An antibody Fv designed against a bacterial Fic protein

The target was a Fic family protein from Pseudomonadota, or possibly a single domain of one. Its sequence was: MDFSSPLRRCAAAPQIPRLLDVFERDCLAKYMPCRPDLDENLIRAIAVTHVEFILIHPFREGNGRLSRLLADVMAVQAGYVPLDYSSWERNKEAYFAAINQGLNCNYEPMEYWVRQALWT

The starting design was an antibody Fv with these heavy and light variable domains: VH: QVQLVQSGAEVKKPGSSVKVSCKASGGSFRNSIISWVRQAPGQGLEWMGGILLISGTTNYAQKFQGRVTITADESTSTAYMELSSLRSEDTAVYYCARKRRRNKDDEDDEDVIKMIWGQGTTVTVSS VL: QSALTQPASVSASPGQSITISCTGTSSDIEYMILVSWYQQHPGKAPKLLIFDNSVRPSGVSHRFSGSKSGNTASLTISGLQAEDEADYYCSSLGADGFRVFGTGTKVTVL

This is the structural model for those sequences.
């Protein structure tokens, strides 16, 4: 695959340490620990955190599983159960489109998928 | 075998409240989402709200916000829907429906995914 | 509260196929990401036929199929039988967390 094509949508390797510092400060420190009384904030917190981790893409493999593990931890901290990702797997094209909207700072499509996974 | 059994029919006056119960038997109650859906005579289905039983979190349709309260009692495996300030247009059959969330035991997933409905509770609001 | 638009009625003879459409408003396209279909016989509670646009739960006849294209979902009943005479509703979870039902379609078997 052409190096310039896919990496324009994901962080280049030299940028990853800085982007992870920003992610920790702006997502993890902001949204965690998740509180049970902030349901709409929880959905946004998970959606933003999930999208930003995937876009940083800090590891060669396992980024999807780690981002879902983080989402599950956030949900459980807020008093929910781990999310049900089965609809995401059945509808991968729409799920990936929601991830790509994060490049435009639009997290509403991912909020839909998070809400669906929490309430299913 | 999972069943939802709802409380009996009610006749109410305008301005009063009604509380409909929905008792689950069989299976885990806590791993469920309970939704309340109503249907006026000759009309379609209307979602009122739901409760995620493990957290107690509720979500209400905007039309019913402020008039509906959905609760649950885990010790009796019973969910409740209370609708206040009743009007004649609230005359309907009220259904509870249960969707069990997937647990870590994969052998039960196909049966757990099914949505199970209560038999319905007729509420008549008349002067 | 918005409703998803369905035809009021559809009729066909036994053995024929019918398709029921379910359309969200153009301003509410998010309502149409994942669509479910329910069957309701008179005096009975609804029954889930299709979820996630096209997935049949176990125990649902393969004569029922679902699809979605853009802002329109479709339920197809092939090999129409007398017991298929019922009301059919689509449903979706909106972006604001509210579940919405379609207006309903009465299927008559001639």
């Amino acid at each position: 695959m052409d190096f310039s094509s896919p990496l324009r949508r994901c962080a280049a390797a030299p940028q990853i340490p800085r982007l992870l510092d920003v992610f920790e400060r702006d997502c993890l420190a902001k949204y965690m620990p998740c509180r049970p009384d902030l349901d709409e904030n929880l959905i946004r917190a998970i959606a933003v955190t999930h999208v930003e981790f995937i876009l940083i893409h800090p590891f060669r493999e396992g980024n999807g599983r780690l981002s879902r593990l983080l989402a599950d931890v956030m949900a459980v901290q807020a008093g929910y159960v781990p999310l049900d990702y089965s609809s995401w797997e059945r509808n991968k094209e729409a799920y990936f489109a929601a991830i790509n909207q994060g490049l435009n700072c639009n997290y509403e499509p991912m909020e839909y998928w998070v809400r669906q996974a929490l309430w299913t | 075998q999972v069943q939802l059994v709802q409380s009996g029919a009610e006749v109410k006056k305008p301005g009063s409240s009604v509380k409909v119960s929905c008792k689950a038997s069989g299976g885990s109650f806590r791993n469920s989402i309970i939704s309340w859906v109503r249907q006026a005579p000759g009309q379609g289905l209307e979602w009122m709200g739901g409760i995620l039983l493990i957290s107690g979190t509720t979500n209400y349709a905007q039309k019913f916000q402020g008039r509906v309260t959905i609760t649950a009692d885990e010790s009796t495996s019973t969910a409740y829907m209370e609708l206040s300030s009743l009007r004649s247009e609230d005359t309907a059959v009220y259904y509870c429906a249960r969707k069990r969330r997937r647990n870590k035991d994969d052998e039960d997933d196909e049966d757990v995914i099914k949505m199970i409905w209560g038999q319905g509770t007729t509420v008549t609001v008349s002067s | 509260q918005s409703a998803l638009t369905q035809p009021a009625s559809v009729s066909a003879s036994p053995g024929q196929s019918i398709t029921i459409s379910c359309t969200g408003t153009s301003s509410d396209i998010e309502y149409m990401i994942l669509v479910s279909w329910y069957q309701q016989h008179p005096g009975k509670a609804p029954k889930l036929l299709i979820f996630d646009n096209s997935v049949r739960p176990s125990g649902v006849s393969h004569r029922f199929s679902g699809s979605k294209s853009g802002n329109t979902a479709s339920l197809t009943i092939s090999g129409l039988q007398a017991e298929d005479e019922a009301d059919y509703y689509c449903s979706s979870l909106g972006a604001d967390g509210f579940r919405v039902f379609g207006t309903g379609t009465k299927v008559t078997v001639l």

Residues are numbered sequentially along each chain, with no antibody numbering scheme. Those marked heavy or light belong to the antibody, and the rest to the target. All structures and binding outcomes here came from a prediction model, and none was measured.

The site combined a helical stretch around Ser87 and Arg90, the C-terminal helix carrying Tyr112, Trp113, Arg115, Gln116 and Trp119, and a loop containing Tyr80 and Val81, with Asp39 nearby. At the start, heavy CDR2 lay against Tyr80, Val81 and Trp119, and heavy Arg101 hydrogen-bonded to the target backbone. Light CDR1 and CDR3 covered the C-terminal helix, while light Asp52 paired with Arg90.

The first variant combined heavy Thr57Arg, Asn103Thr and Asp111Asn, and predicted binding was improved. Heavy Thr57 had rested against Asp39, Tyr80 and Trp119, with a hydrogen bond to Tyr80. Arginine gave up Trp119 but kept the Tyr80 interactions, and its long, positively charged side chain added a salt bridge to Asp39 and a hydrogen bond to the Ala78 backbone. Heavy positions 103 and 111 had no lasting target contact before or after, so the arginine was the likeliest contributor, though it was not tested alone. All three mutations were carried forward.

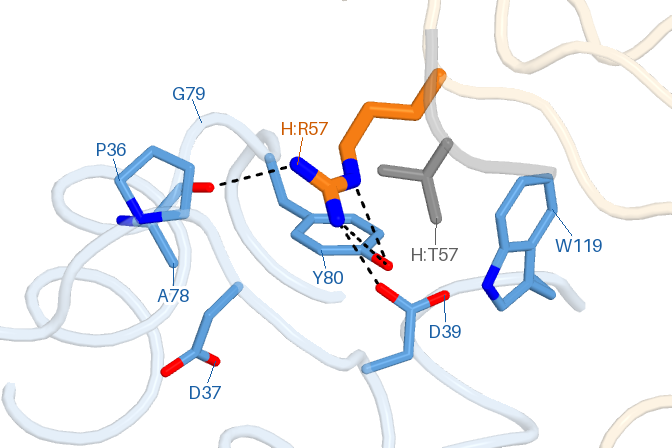
Heavy Thr57Arg near Asp39, Ala78, Tyr80 and Trp119, with the old side chain in gray, the new one in orange and target residues in blue. The close-ups each come from a single predicted structure, whose polar contacts are dashed; some don't hold up in repeat predictions, and the text doesn't count them.

Light Leu34His with light Asp52Glu scored far below the best design so far. Light Leu34 had lain against Trp113 and Gln116, its backbone hydrogen-bonded to Tyr112. Light Asp52 had bonded to Ser87 and Asn91 as well as pairing with Arg90. The variant could not be placed reliably, so its contacts were unknown. Histidine may have been too polar for the leucine's place, or glutamate too long for the aspartate's network.

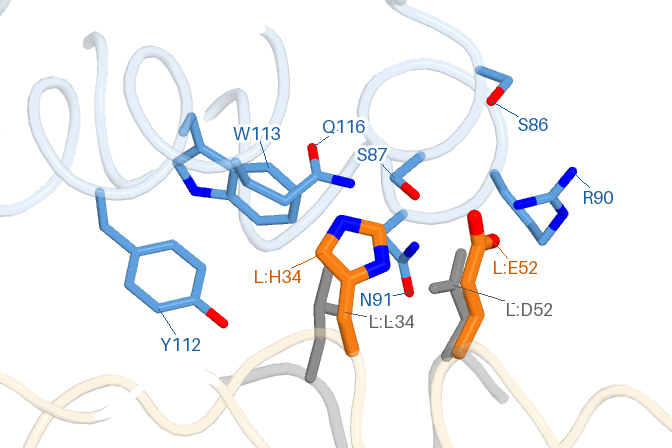
Light Leu34His and Asp52Glu, laid onto the earlier design's pose, with Ser87, Arg90, Asn91, Trp113 and Gln116.

Light Leu34Arg, Leu93Met and Gly97Val together were predicted to destabilize the complex severely. Light Leu93 had leaned on Arg115 and Gln116, and light Gly97 had grazed Arg115. Again no dependable binding arrangement emerged. Replacing the nonpolar light Leu34 with a charge was a plausible cause, but all three mutations altered the surface facing the same helix.

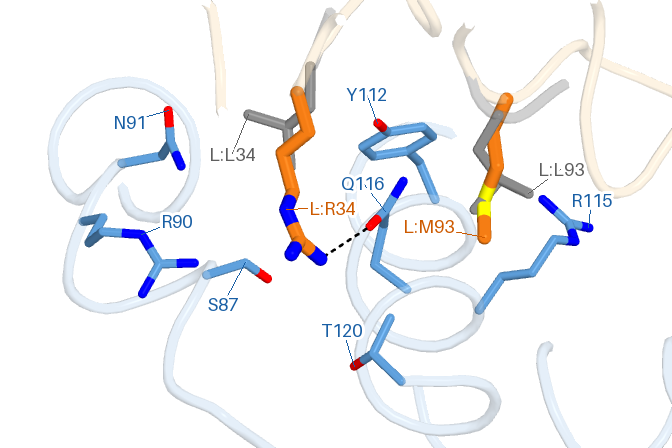
Light Leu34Arg and Leu93Met with Arg90, Tyr112, Arg115 and Gln116.

With heavy Ile54Thr, heavy Thr58Asp and light Ile33Leu, predicted binding was essentially unchanged. The smaller threonine only brushed Val81, where isoleucine had packed, and heavy position 58 stayed at the fringe of Trp119. Light Leu33 kept Tyr112 but lost Trp113. New hydrogen bonds, from heavy Arg57 to the Pro36 backbone and from light Ser92 to Tyr112, may have offset the thinner packing. The mutations were not kept.

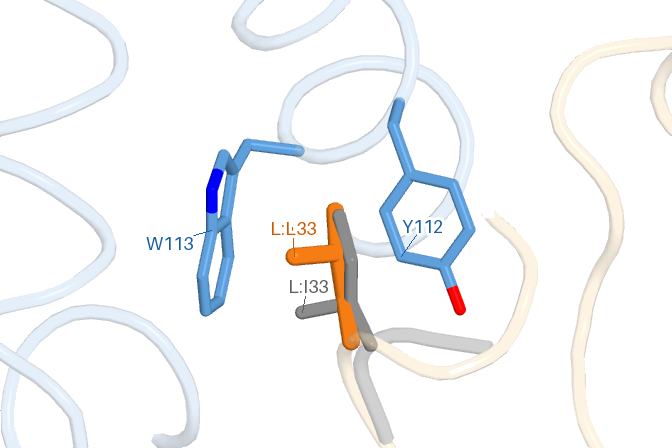
Light Ile33Leu beside Tyr112 and Trp113.

Heavy Arg57Thr, paired with light Gly97Tyr, scored below the best design so far. The restored threonine bonded to Tyr80 and touched Trp119, but the Asp39 salt bridge and Ala78 hydrogen bond were gone. The tyrosine made fuller contact with Arg115 than glycine had. This supported a role for heavy Arg57, although the tyrosine could have carried a cost of its own.

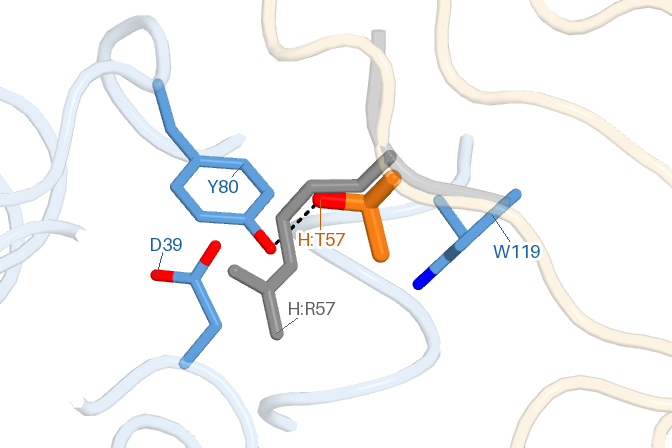
Heavy Arg57Thr with Asp39, Tyr80 and Trp119, the old binder laid onto the new pose.

Predicted binding was sharply reduced by light Asp52Asn and Asp96Asn, and the model found no convincing placement. Each mutation removed a negative charge while keeping nearly the same shape. Light Asp96 had only skimmed Glu40 and Arg115, whereas light Asp52 had held the salt bridge to Arg90, making its charge the more probable loss.

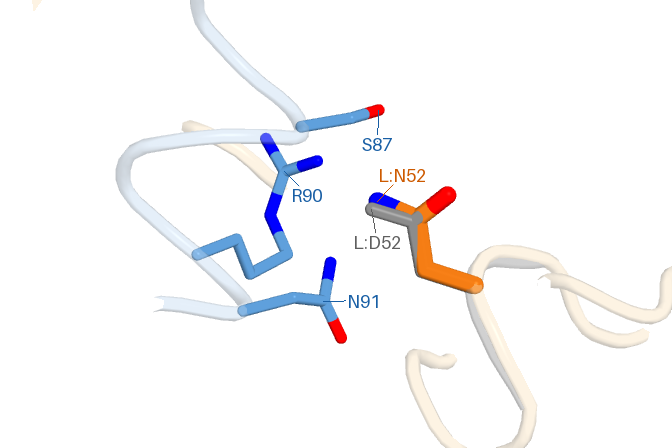
Light Asp52Asn, laid onto the earlier design's pose, with Ser87, Arg90 and Asn91.

Heavy Leu52Phe, light Phe51Leu and light Leu93Val were predicted to destabilize the complex. The new phenylalanine added Val81 to the leucine's contacts with Tyr80 and Trp119, and heavy Ser55 gained a hydrogen bond to the Gly79 backbone. Both light-chain side chains shrank, however: Leu51 scarcely reached Arg90, and Val93 drew back from Arg115 and Gln116. Light Asp52 also lost its bond to Ser87, and heavy Ile33 its contact with Thr120. These losses apparently outweighed the gains.

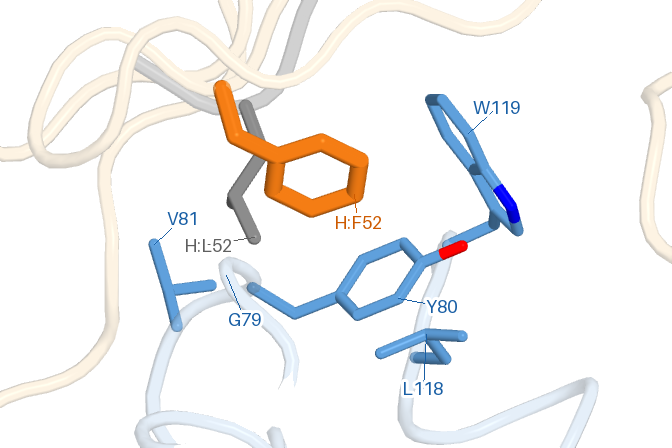
Heavy Leu52Phe among Tyr80, Val81 and Trp119, the old binder laid onto the new pose.

A variant carrying heavy Gly50Leu, heavy Ser55Leu and light Ile33Val scored far below the best design so far. Heavy Gly50 had sat at the edge of Trp119, heavy Ser55 against Tyr80, and light Ile33 against Tyr112 and Trp113. The leucines may have crowded spaces suited to small residues, but without a trustworthy model of the complex this remained a guess.

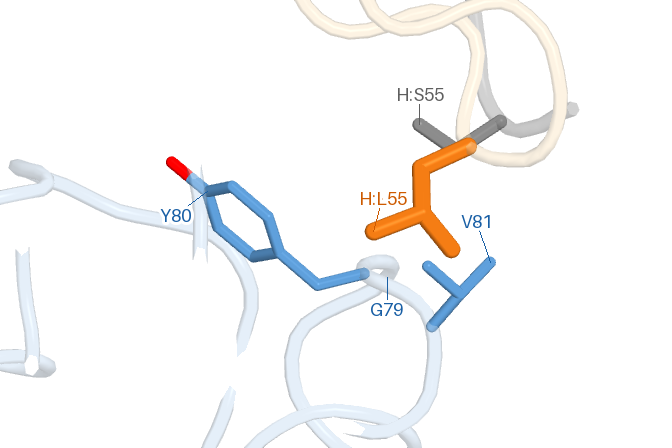
Heavy Ser55Leu, laid onto the earlier design's pose, with Gly79, Tyr80 and Val81.

Heavy Ile54Leu and light Ala95Ser were predicted to stabilize the complex. Leucine met Val81 as isoleucine had, while the serine lost the alanine's backbone hydrogen bond to Arg115 and stayed in only marginal contact. Heavy Arg57 gained a bond to the Pro36 backbone, but that had also appeared in an earlier variant with no net benefit. The contacts did not really explain the improvement. Both mutations were carried forward.

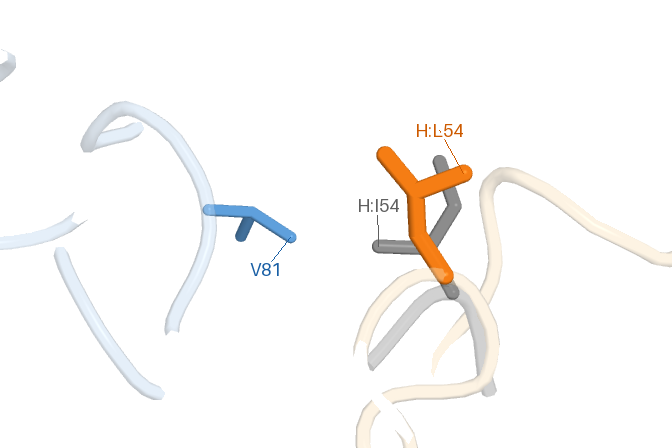
Heavy Ile54Leu next to Val81.

Light Tyr31Leu, Gly94Ser and Asp96Ser left predicted binding about where it was. None of the original residues had a persistent target contact in this model. The leucine made none either, and the serines at 94 and 96 just brushed Tyr112 and Arg115, respectively. These mutations were dropped, but the tolerated loss of light Asp96 pointed further toward light Asp52 as the important charge.

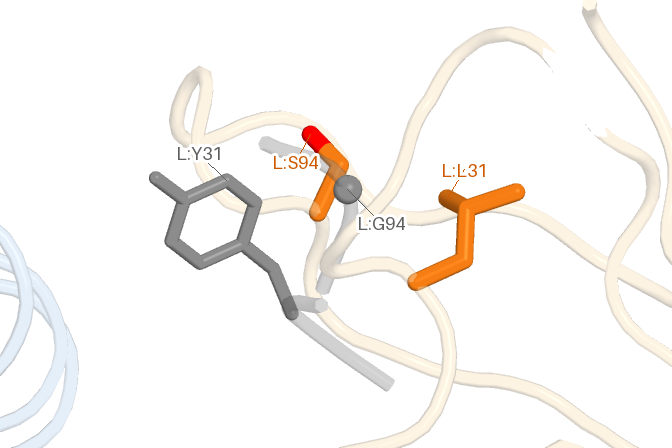
Light Tyr31Leu and Gly94Ser, the old binder laid onto the new pose, with no target residue close enough to draw.

Light Leu34Arg and Asp52Asn, now combined, greatly reduced predicted binding. The pair replaced the leucine lying against Trp113 and Gln116 and neutralized the partner of Arg90, possibly bringing a repelling positive charge near that arginine too. As in the earlier variants containing either mutation, the antibody had no well-defined position on the target.

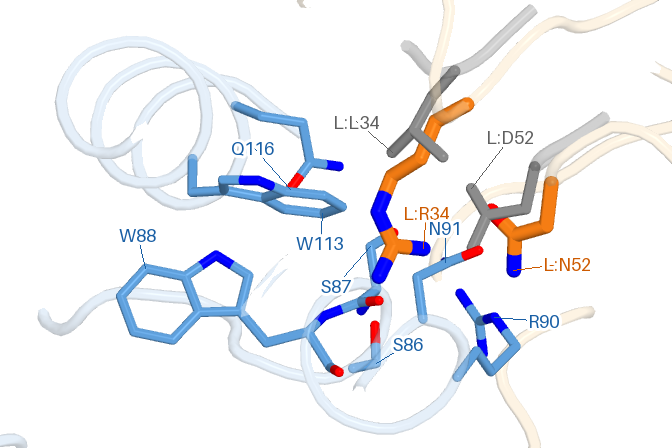
Light Leu34Arg and Asp52Asn, laid onto the earlier design's pose, with Ser87, Arg90, Asn91, Trp113 and Gln116.

Heavy Leu52Gly, light Leu93Phe and light Ser95Ala together scored far below the best design so far. Glycine, having no side chain, gave up the packing against Tyr80 and Trp119. The phenylalanine kept Tyr112 but lost Arg115 and Gln116, while light position 95 still only grazed Arg115. Heavy Arg101 exchanged its backbone partners Leu118 and Thr120 for Leu83, and heavy Arg57 traded Pro36 for Tyr80. Losing both leucines probably unsettled the fit around the C-terminal helix.

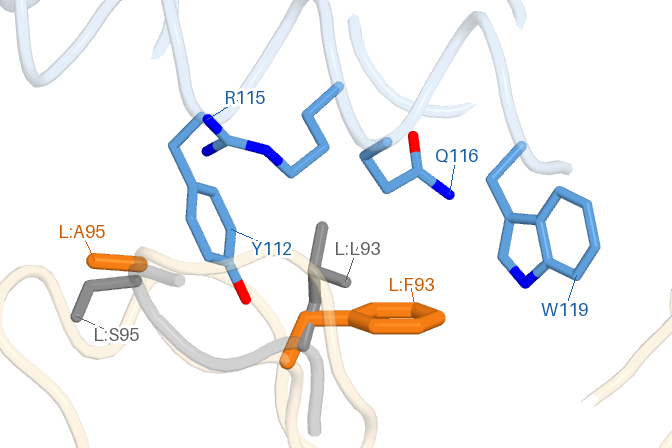
Light Leu93Phe and Ser95Ala with Tyr112, Arg115, Gln116 and Trp119.

Light Asp52Trp with light Arg99Gly was predicted to destabilize the complex substantially. Tryptophan lay across Ser86, Ser87 and Arg90, but made neither the salt bridge nor the hydrogen bonds of the aspartate. Light position 99 lost its faint contact with Trp119 and Thr120, and heavy Arg102 swapped a bond to Asp84 for one to Ser86. Bulk seemed a poor substitute for polar pairing here.

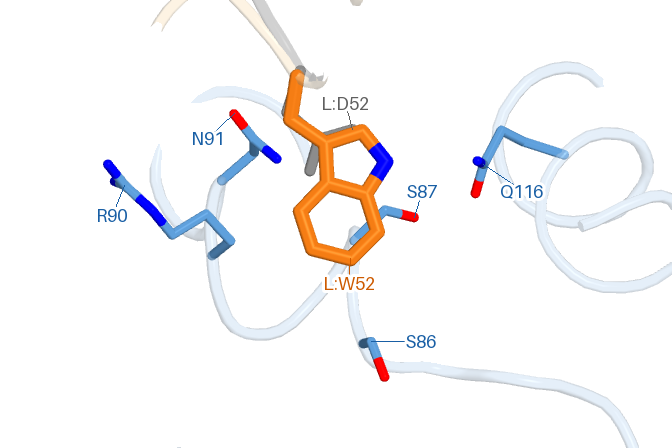
Light Asp52Trp with Ser86, Ser87, Arg90 and Asn91.

For heavy Arg101Phe and light Arg99Ser, predicted binding was much reduced, and the placement became uncertain. Heavy Arg101 had hydrogen-bonded to the backbone of Pro82, Leu118 and Thr120, tying the loop to the target's C-terminus, which a phenyl ring cannot do. That was the more obvious loss, although light Arg99, despite its slight contact, had now been replaced in two poorly scoring variants.

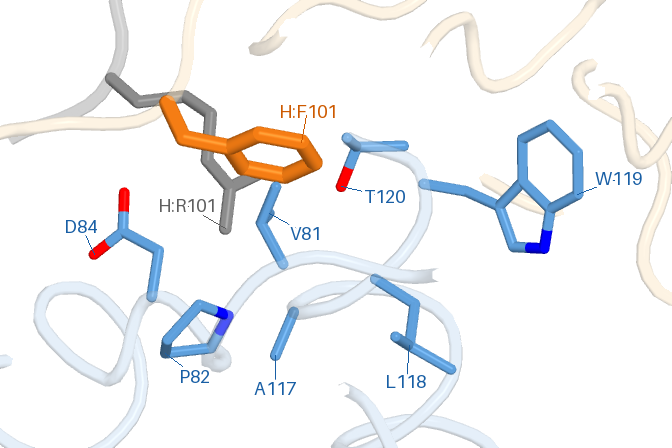
Heavy Arg101Phe with Pro82, Ala117, Leu118 and Thr120.

Heavy Glu110Trp and light Phe51Lys also scored far below the best design so far. The framework residue light Phe51 had rested against Arg90, with heavy Glu110 just within reach of it. No reliable complex was obtained. Removing an acid and adding a lysine beside that arginine would be expected to make the surroundings less hospitable to its positive charge.

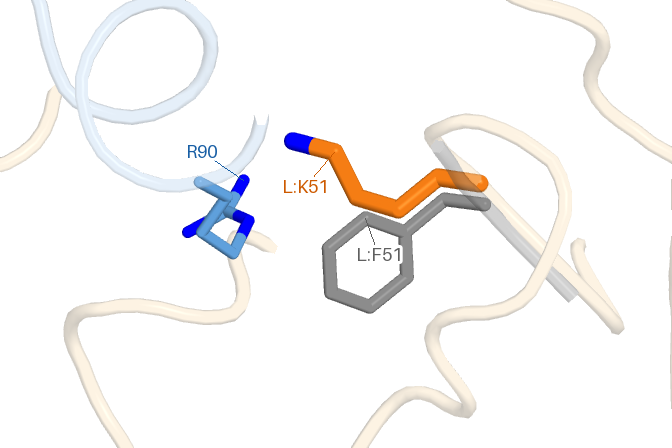
Light Phe51Lys near Arg90.

Heavy Thr58Pro and light Glu30Gly improved predicted binding. Light Glu30 had sat close to the target's Glu108, and glycine removed that like-charge pairing. Proline remained peripheral to Trp119, though it may have stiffened heavy CDR2. Elsewhere, heavy Leu52 gained contact with Leu118, heavy Lys99 took over Thr120 from heavy Ile33, and heavy Arg101 added a bond to the Ala117 backbone. Either mutation could have been responsible, and both were kept.

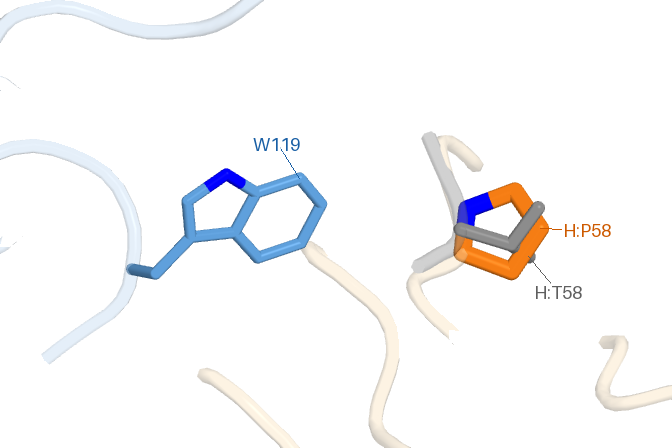
Heavy Thr58Pro beside Trp119.

That variant was the best overall. It carried heavy Ile54Leu, Thr57Arg, Thr58Pro, Asn103Thr and Asp111Asn, with light Glu30Gly and Ala95Ser, and in its model light Ser95 did make the backbone hydrogen bond to Arg115. It scored far above the starting design, although the predicted interface was only moderately confident.

Its sequences were: VH: QVQLVQSGAEVKKPGSSVKVSCKASGGSFRNSIISWVRQAPGQGLEWMGGILLLSGRPNYAQKFQGRVTITADESTSTAYMELSSLRSEDTAVYYCARKRRRTKDDEDDENVIKMIWGQGTTVTVSS VL: QSALTQPASVSASPGQSITISCTGTSSDIGYMILVSWYQQHPGKAPKLLIFDNSVRPSGVSHRFSGSKSGNTASLTISGLQAEDEADYYCSSLGSDGFRVFGTGTKVTVL

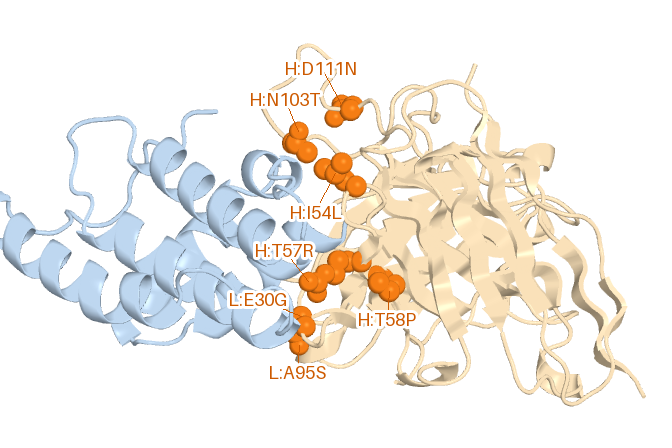
The whole final complex, with the target in pale blue, the binder in pale orange and side chains that differ from the start as orange spheres.

Since mutations always came in groups, the preferences at single positions are inferences. The predictions favor a polar anchor at each of three places: arginine at heavy 57 for Asp39 and the nearby backbone, arginine at heavy 101 for the backbone around Pro82 and the C-terminus, and aspartate at light 52 for Ser87, Arg90 and Asn91. Around these they favor nonpolar packing, with leucine at heavy 52 and 54 by Val81 and Trp119, leucine at light 34 and 93 along the C-terminal helix, and phenylalanine at light 51 against Arg90. They argue against lengthening or neutralizing light Asp52, making light 34 polar or charged, and stripping the side chain from heavy 52. More tentatively, they favor keeping heavy 50 and 55 small, and keeping positive charge away from Arg90 and negative charge away from Glu108.